The target is the co-chaperone protein HscB homolog from Aeromonas salmonicida: MNHFELFGLVEGFELDTRKLADTYRQLQTQFHPDRFATAPEREQLVAVQRAAQINDAYTTLKTPLRRAEYLLSLRGTDIRGEQQTLQDTSFLMQQLEWRERLADLKGEADPEGAIKDFRQEIGHDHQLLMQQLTLTLAAGDDLIAADCVRKLKFVDKLLEELERFEDSLFES

The starting design is an 80-residue minibinder: SDPDVEELIRYAEEAERALNAGDDKEFEEALVEFYRVLKRAMKELKDSSGGDLDLYSAIKSLYEVIFNLLRRYFVVLANR

Computed backbone of the complex, before any changes:
């Protein structure tokens, strides 16, 4: 039973996030340890295993990038440990330029404004990659979709670093 | 040997050590410094009106080094 089946969802990248959350709450209530407090020890262990399975499935399906990675794995494409390297030189150059821009934020007269502008530019490209991921998963172009997931992980790393820099400006 | 090429080699070695150690911050810092020196070296080569073919070839090889390090970093991030 895969994660989509556990939640009664159609296998796919697009899903009903309200149904996901509602089903998660229902499954948590059904397998809460208090419901098994007087049950035999074996039934208590099964309930704990079920609760862990439910939580793992929810965290995987809730996050679009983890969901995409999981969906690709069900379809036989593993983004981890592949020997294939990114051949998109313009993407690589963009990442070098963005990392330099991040490092240069310390010298900005208006770092909060520069962060806002930078986040908006990164967010635009992130949105385009997410759109490409959505389309390629729907078309069954799983090698291209896997490449989008790898690129999005790299862009997400940059966004985390930008957030840490922003947080450092407000520490005293 | 050209000082810019020597500096590029040092930053590439720092980036590789950081990548092998799993130190993302050190990797990205070395990567940025490498990129800054690379841009400066390319600008100086372009401004010199004729270029040193050996220097140009060395700089092009170092572009490939940094791109391969960056591709390895993609693999690391994909495995997390």
């Amino acid at each position: 039973m895969n994660h989509f089946e556990l939640f009664g969802l159609v296998e796919g990248f697009e899903l009903d996030t309200r149904k996901l959350a509602d089903t998660y709450r229902q499954l948590q209530t059904q397998f809460h340890p208090d419901r098994f407090a007087t049950a035999p020890e074996r039934e208590q262990l099964v309930a704990v295993q079920r609760a862990a399975q439910i939580n793992d499935a929810y965290t995987t399906l809730k996050t679009p990038l983890r969901r995409a990675e999981y969906l690709l794995s069900l379809r036989g494409t593993d983004i981890r440990g592949e020997q294939q390297t990114l051949q998109d030189t313009s993407f690589l150059m963009q990442q070098l330029e963005w990392r330099e821009r991040l490092a240069d934020l310390k010298g900005e007269a208006d770092p909060e404004g520069a962060i806002k502008d930078f986040r908006q530019e990164i967010g635009h490209d992130h949105q385009l990659l997410m759109q490409q991921l959505t389309l390629t998963l729907a078309a069954g172009d799983d090698l291209i979709a896997a490449d989008c997931v790898r690129k999005l992980k790299f862009v997400d790393k940059l966004l985390e670093e930008l957030e840490r820099f922003e947080d450092s400006l407000f520490e005293s | 040997s050209d000082p810019d090429v020597e500096e590029l080699i040092r930053y590439a070695e720092e980036a590789e050590r950081a990548l092998n150690a799993g130190d993302d911050k050190e990797f990205e810092e070395a990567l940025v410094e490498f990129y800054r020196v690379l841009k400066r070296a390319m600008k100086e080569l372009k401004d010199s009106s004729g270029g040193d073919l050996d220097l140009y070839s060395a700089i092009k090889s170092l572009y490939e080094v940094i791109f391969n390090l960056l591709r390895r970093y993609f693999v690391v991030l994909a495995n997390r």

Binder helices 2 and 3 lie against a mostly helical site, where the target's nonpolar L92, M93, L96 and F154 sit among the charged R99, E100, D104, K153 and K157. All structures and binding effects described here are computed rather than measured. Each step mutates the parent sequence, meaning the best design so far, and is compared with it.

Are D24→E, E28→L and L38→Y together favourable or unfavourable for predicted binding? On helix 2, D24 forms a salt bridge with target K157, E28 pairs with target R99 but lies near the like-charged E161, and L38 has no steady contact.

Neither; they look neutral, and the parent sequence stays. E24 keeps the bridge, L28 rests against R99, and Y38 finds no lasting partner. At position 28, losing an attraction may offset losing a repulsion.

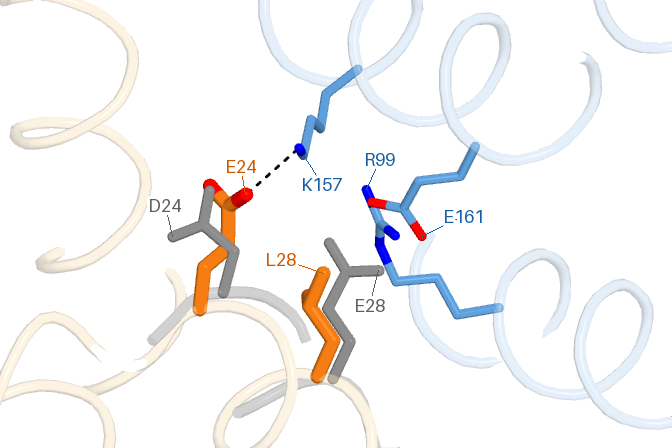
E28→L and D24→E beside target R99, K157 and E161, with old side chains gray, new ones orange and target residues blue. Throughout, dashed lines are the polar contacts of just the one model drawn; the text follows the consensus of the predictions, so the two can differ.

Will E28→L, V75→Y and L77→A let the binder engage more strongly? E28 pairs with target R99, while on helix 3, V75 has no steady contact and L77 touches target F154 and K157.

No, the prediction is weaker engagement, so none is kept. L28 meets R99 and Y75 hydrogen-bonds to the backbone of target G81, but A77 reaches only F154, and binder D24 loses its salt bridge. Thinner contact around K157 may be the cost.

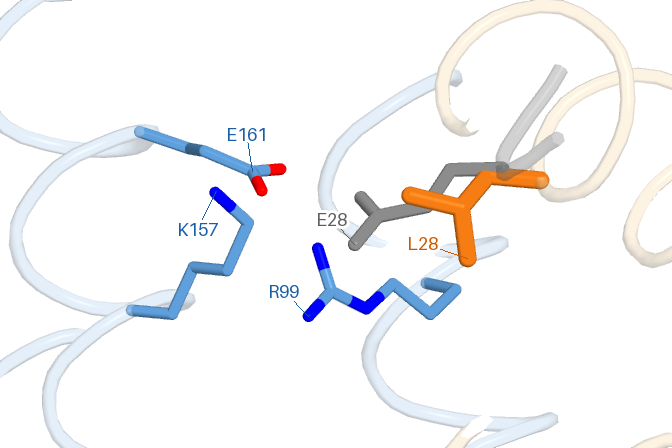
E28→L with target R99, K157 and E161.

Is there reason to worry about Y35→L with N79→E? Y35 on helix 2 spans target M93, L96, E97 and E100, and N79 on helix 3 hydrogen-bonds to the backbone of target G81.

A little: binding is predicted to worsen slightly, and both are dropped. L35 misses M93, while E79 trades the hydrogen bond for contact with target R80. Either loss could be responsible.

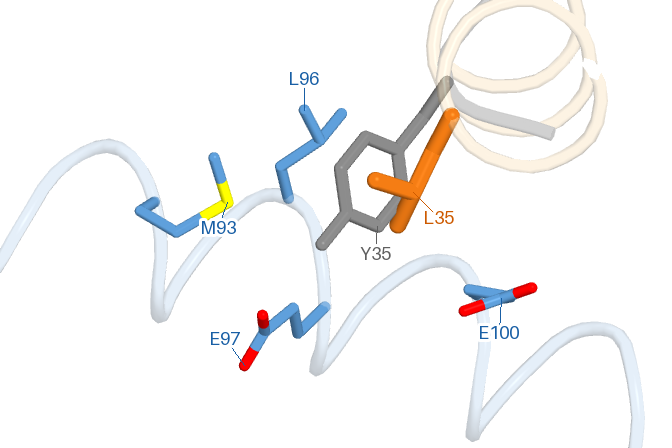
Y35→L with target M93, L96, E97 and E100.

True or false: D24→E with K46→E makes a weaker binder? Both lie on helix 2, where D24 pairs with target K157 and K46 has no steady partner.

False; predicted binding barely shifts, and the parent sequence stands. The longer acid still bridges to K157, and E46 stays out of the interface.

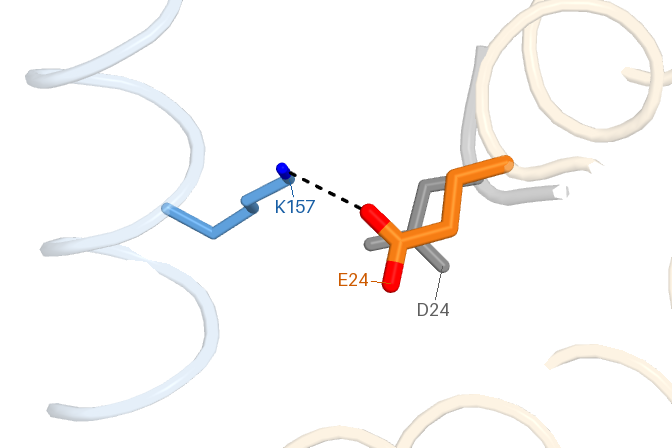
D24→E with target K157.

Do E28→L and L70→Y make the association less stable? E28 bridges to target R99, and L70 on helix 3 nestles against target L92, L96 and F154.

Yes, the modelled association is less stable, and the pair is discarded. L28 touches R99, while Y70 keeps all three partners and adds target Q95. The contacts show no clear cause, though a bulky ring with a polar tip may suit this nonpolar patch less well than leucine.

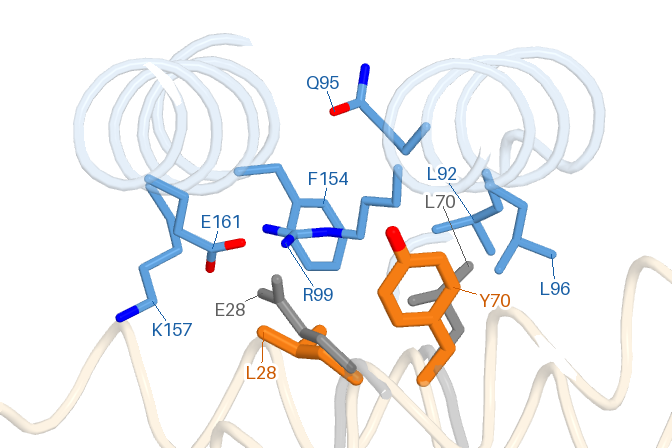
L70→Y and E28→L with target residues including L92, Q95, L96, R99 and F154.

Do L70→T, Y73→R and F74→R hurt binding? All three helix 3 residues touch target F154. L70 also meets target L92 and L96, and F74 meets target L86, F91 and L92.

Yes, predicted binding suffers greatly, and the parent sequence remains. The variant cannot be placed reliably on the target. Presenting a polar group and two charges to a hydrophobic surface is the likely trouble, although their effects cannot be separated.

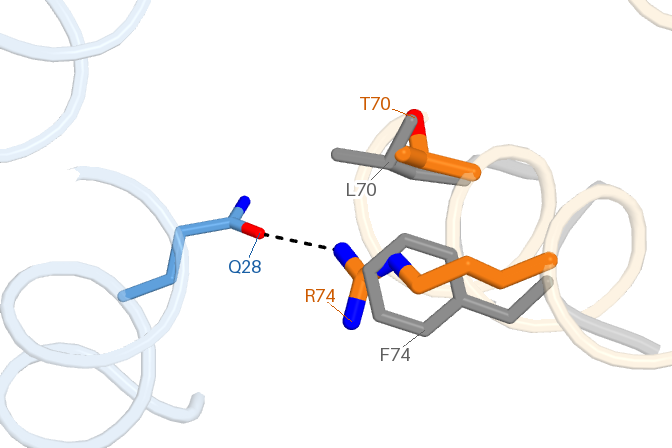
F74→R and L70→T, with the parent binder overlaid on the variant's pose and target Q28 drawn.

Are L77→D and A78→F favourable or unfavourable as a pair? Near the end of helix 3, L77 touches target F154 and K157, and the backbone of A78 hydrogen-bonds to target K153.

Slightly unfavourable in the prediction, so neither is kept. D77 leaves F154 and forms a salt bridge with K157, while binder D24 loses its own. F78 lies against target R150 and K153 without the hydrogen bond. The new contacts apparently fall short of repaying the old.

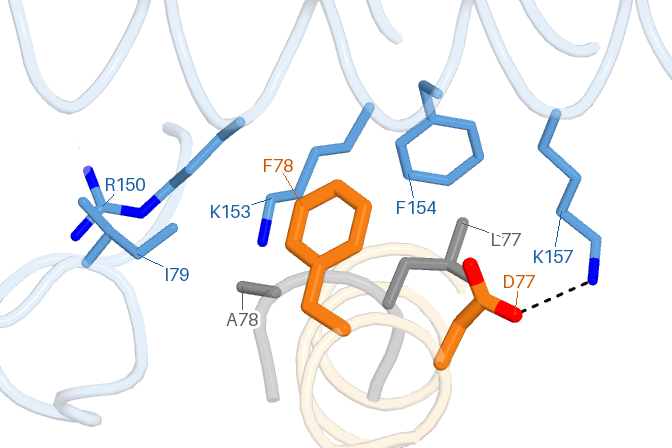
A78→F and L77→D with target I79, R150, K153, F154 and K157.

Will E28→L and F74→A let the binder engage more strongly? E28 sits between target R99 and E161, and the F74 ring contacts target L86, F91, L92 and F154.

Yes, stronger engagement is predicted, and this becomes the parent sequence. L28 leans on R99 and A74 retains only F154, but binder R71, L77 and A78 gain packing against target L86, K153 and I79, respectively. Removing the ring may let helix 3 settle better. E28→L brings no gain in its earlier combinations, which points toward F74→A, but neither is tested alone.

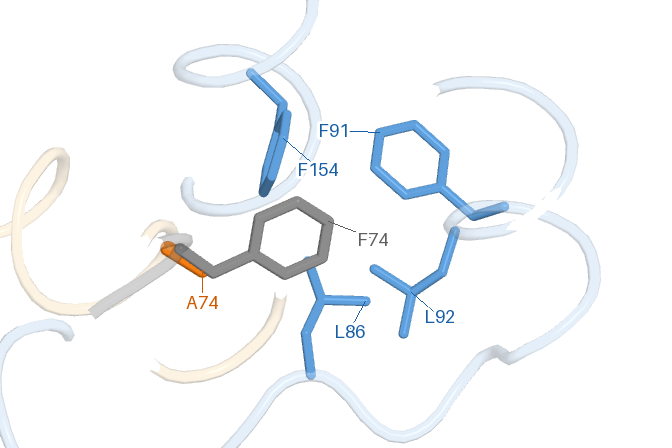
F74→A with target L86, F91, L92 and F154.

Should D24→W with F67→Y raise concern for binding? D24 pairs with target K157, and F67 on helix 3 covers target T89, L92 and M93.

No, they seem to leave predicted binding alone, and the parent sequence is unchanged. W24 has no steady contact, while Y67 covers the same three residues. The salt bridge appears dispensable, and either ring seems to serve at 67.

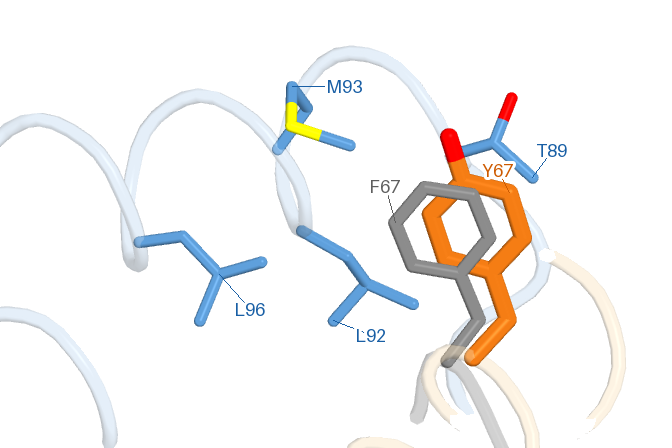
F67→Y with target T89, L92, M93 and L96.

True or false: L28→K with N79→W weakens binding? In the parent sequence, L28 touches target R99 and N79 touches R80 in a target loop.

False; computed binding hardly moves, and neither is adopted. K28 bridges to target E161 but approaches the target's positive R99, K157 and R164, so attraction and repulsion may cancel. W79 keeps the same loop contact.

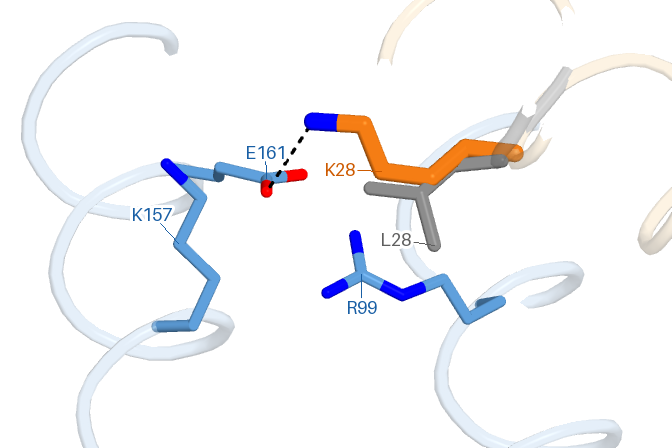
L28→K with target R99, K157 and E161.

Does F67→A make the association less stable? The original side chain lies across target T89, L92 and M93.

Yes, it is predicted to be far less stable, so F67 stays. A67 makes no lasting contact, and the binder adopts a different pose. This single mutation suggests that the ring anchors helix 3.

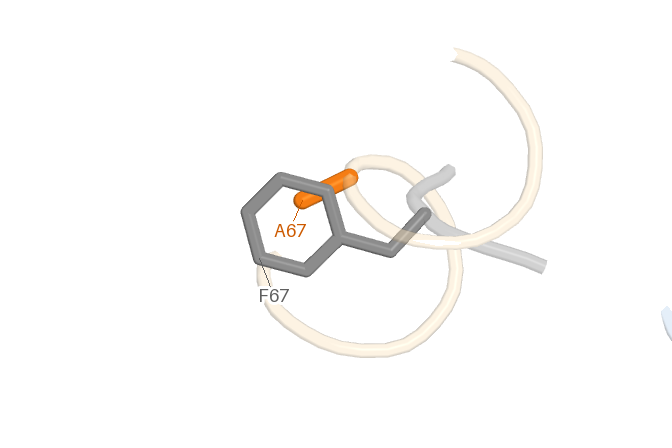
F67→A, with the parent binder overlaid on the variant's pose and no target residue near enough to draw.

Do L38→Y, L45→W and S48→A hurt binding? None of the three original helix 2 residues touches the target steadily.

No, they help predicted binding slightly, and all enter the parent sequence. The new side chains also lack steady contacts. Elsewhere, binder R71 gains a hydrogen bond to target T89, and binder Y63 shifts from target M93 to L96. The effect may be indirect, and no one mutation can be credited.

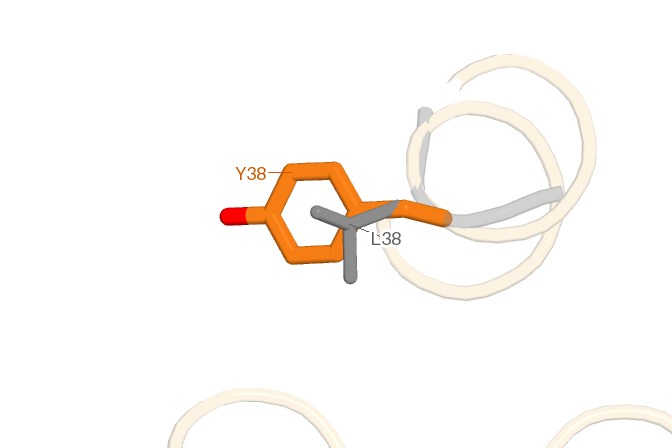
L38→Y, with no target residue near enough to draw.

Is Y63→V favourable or unfavourable for binding? Y63, on helix 3, now rests against target L96.

Favourable, by prediction, and it is carried forward. V63 only grazes target M93, but binder Y35 and Y38 now both reach that methionine, and binder V32 reaches target A103. The smaller side chain may give helix 2 room to settle. The gain comes even though binder D24 loses target K157.

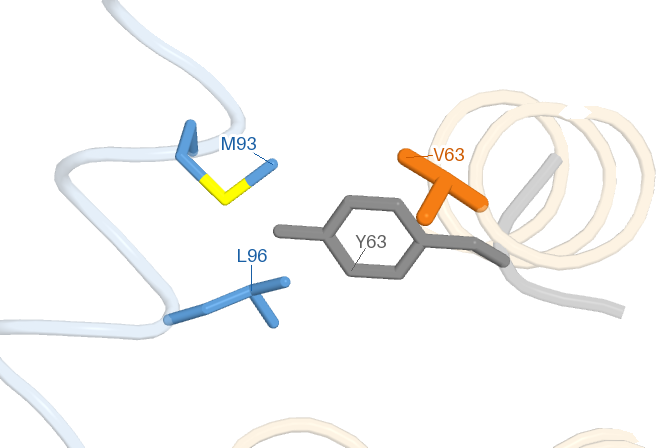
Y63→V with target M93 and L96.

Will V32→T let the binder engage more strongly? V32, on helix 2, contacts target R99, E100 and A103.

No, it is expected to engage about as strongly, and valine stays. The similarly sized but more polar T32 touches only E100. Polar contacts gained elsewhere, including a hydrogen bond from binder Y35 to target E97, may compensate.

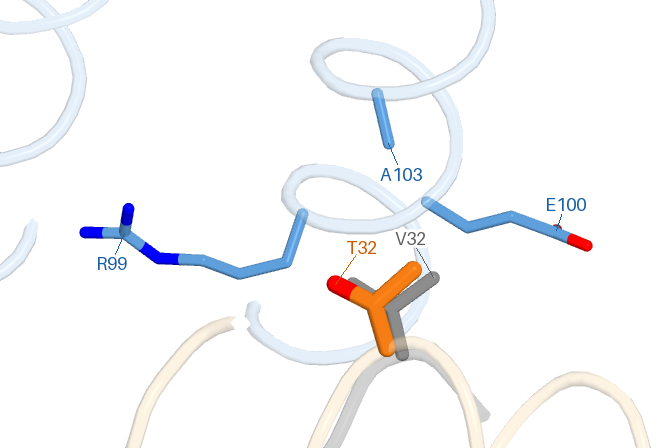
V32→T with target R99, E100 and A103.

Is F67→N a cause for worry? F67 still covers target T89, L92 and M93.

Yes, binding is predicted to worsen, and the mutation is dropped. N67 reaches only L92. A short amide probably cannot cover this largely nonpolar surface as phenylalanine or tyrosine does.

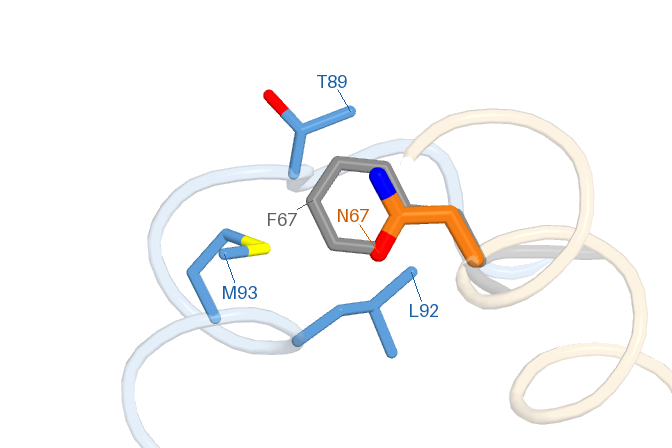
F67→N with target T89, L92 and M93.

The best design carries E28→L, L38→Y, L45→W, S48→A, Y63→V and F74→A, and is predicted to bind far better than the start: SDPDVEELIRYAEEAERALNAGDDKEFLEALVEFYRVYKRAMKEWKDASGGDLDLYSAIKSLVEVIFNLLRRYAVVLANR

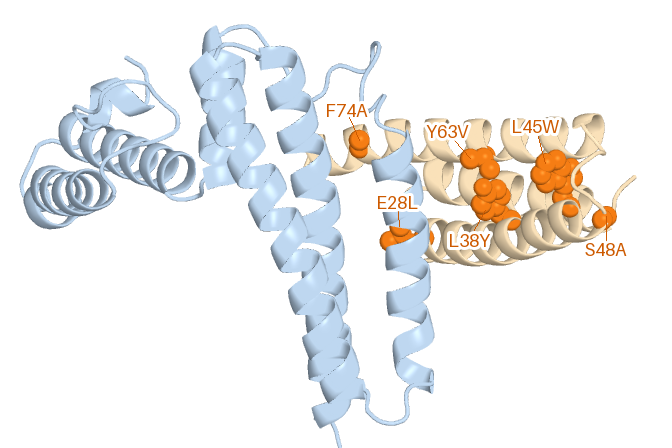
The whole final complex, with the target pale blue, the binder pale orange and side chains that differ from the start as orange spheres.

The predictions favour a nonpolar centre against target L92, M93, L96 and F154, with an aromatic ring at binder position 67, leucines at 70 and 77, and tyrosine at 35. The evidence is firmest for 67, since the others change only in combinations. Around this centre, binder R36 and K39 pair with the target's acidic E100, R36 also reaches target D104, and binder R71 hydrogen-bonds to a target loop, although none of the three is varied.

More bulk is not always favoured: the best design has valine at 63 and, together with leucine at 28, alanine at 74. Position 24 appears tolerant. The predictions argue against alanine or asparagine at 67 and, less certainly, against tyrosine at 70, a shortened or acidic side chain at 77, and polar or charged replacements across 70, 73 and 74.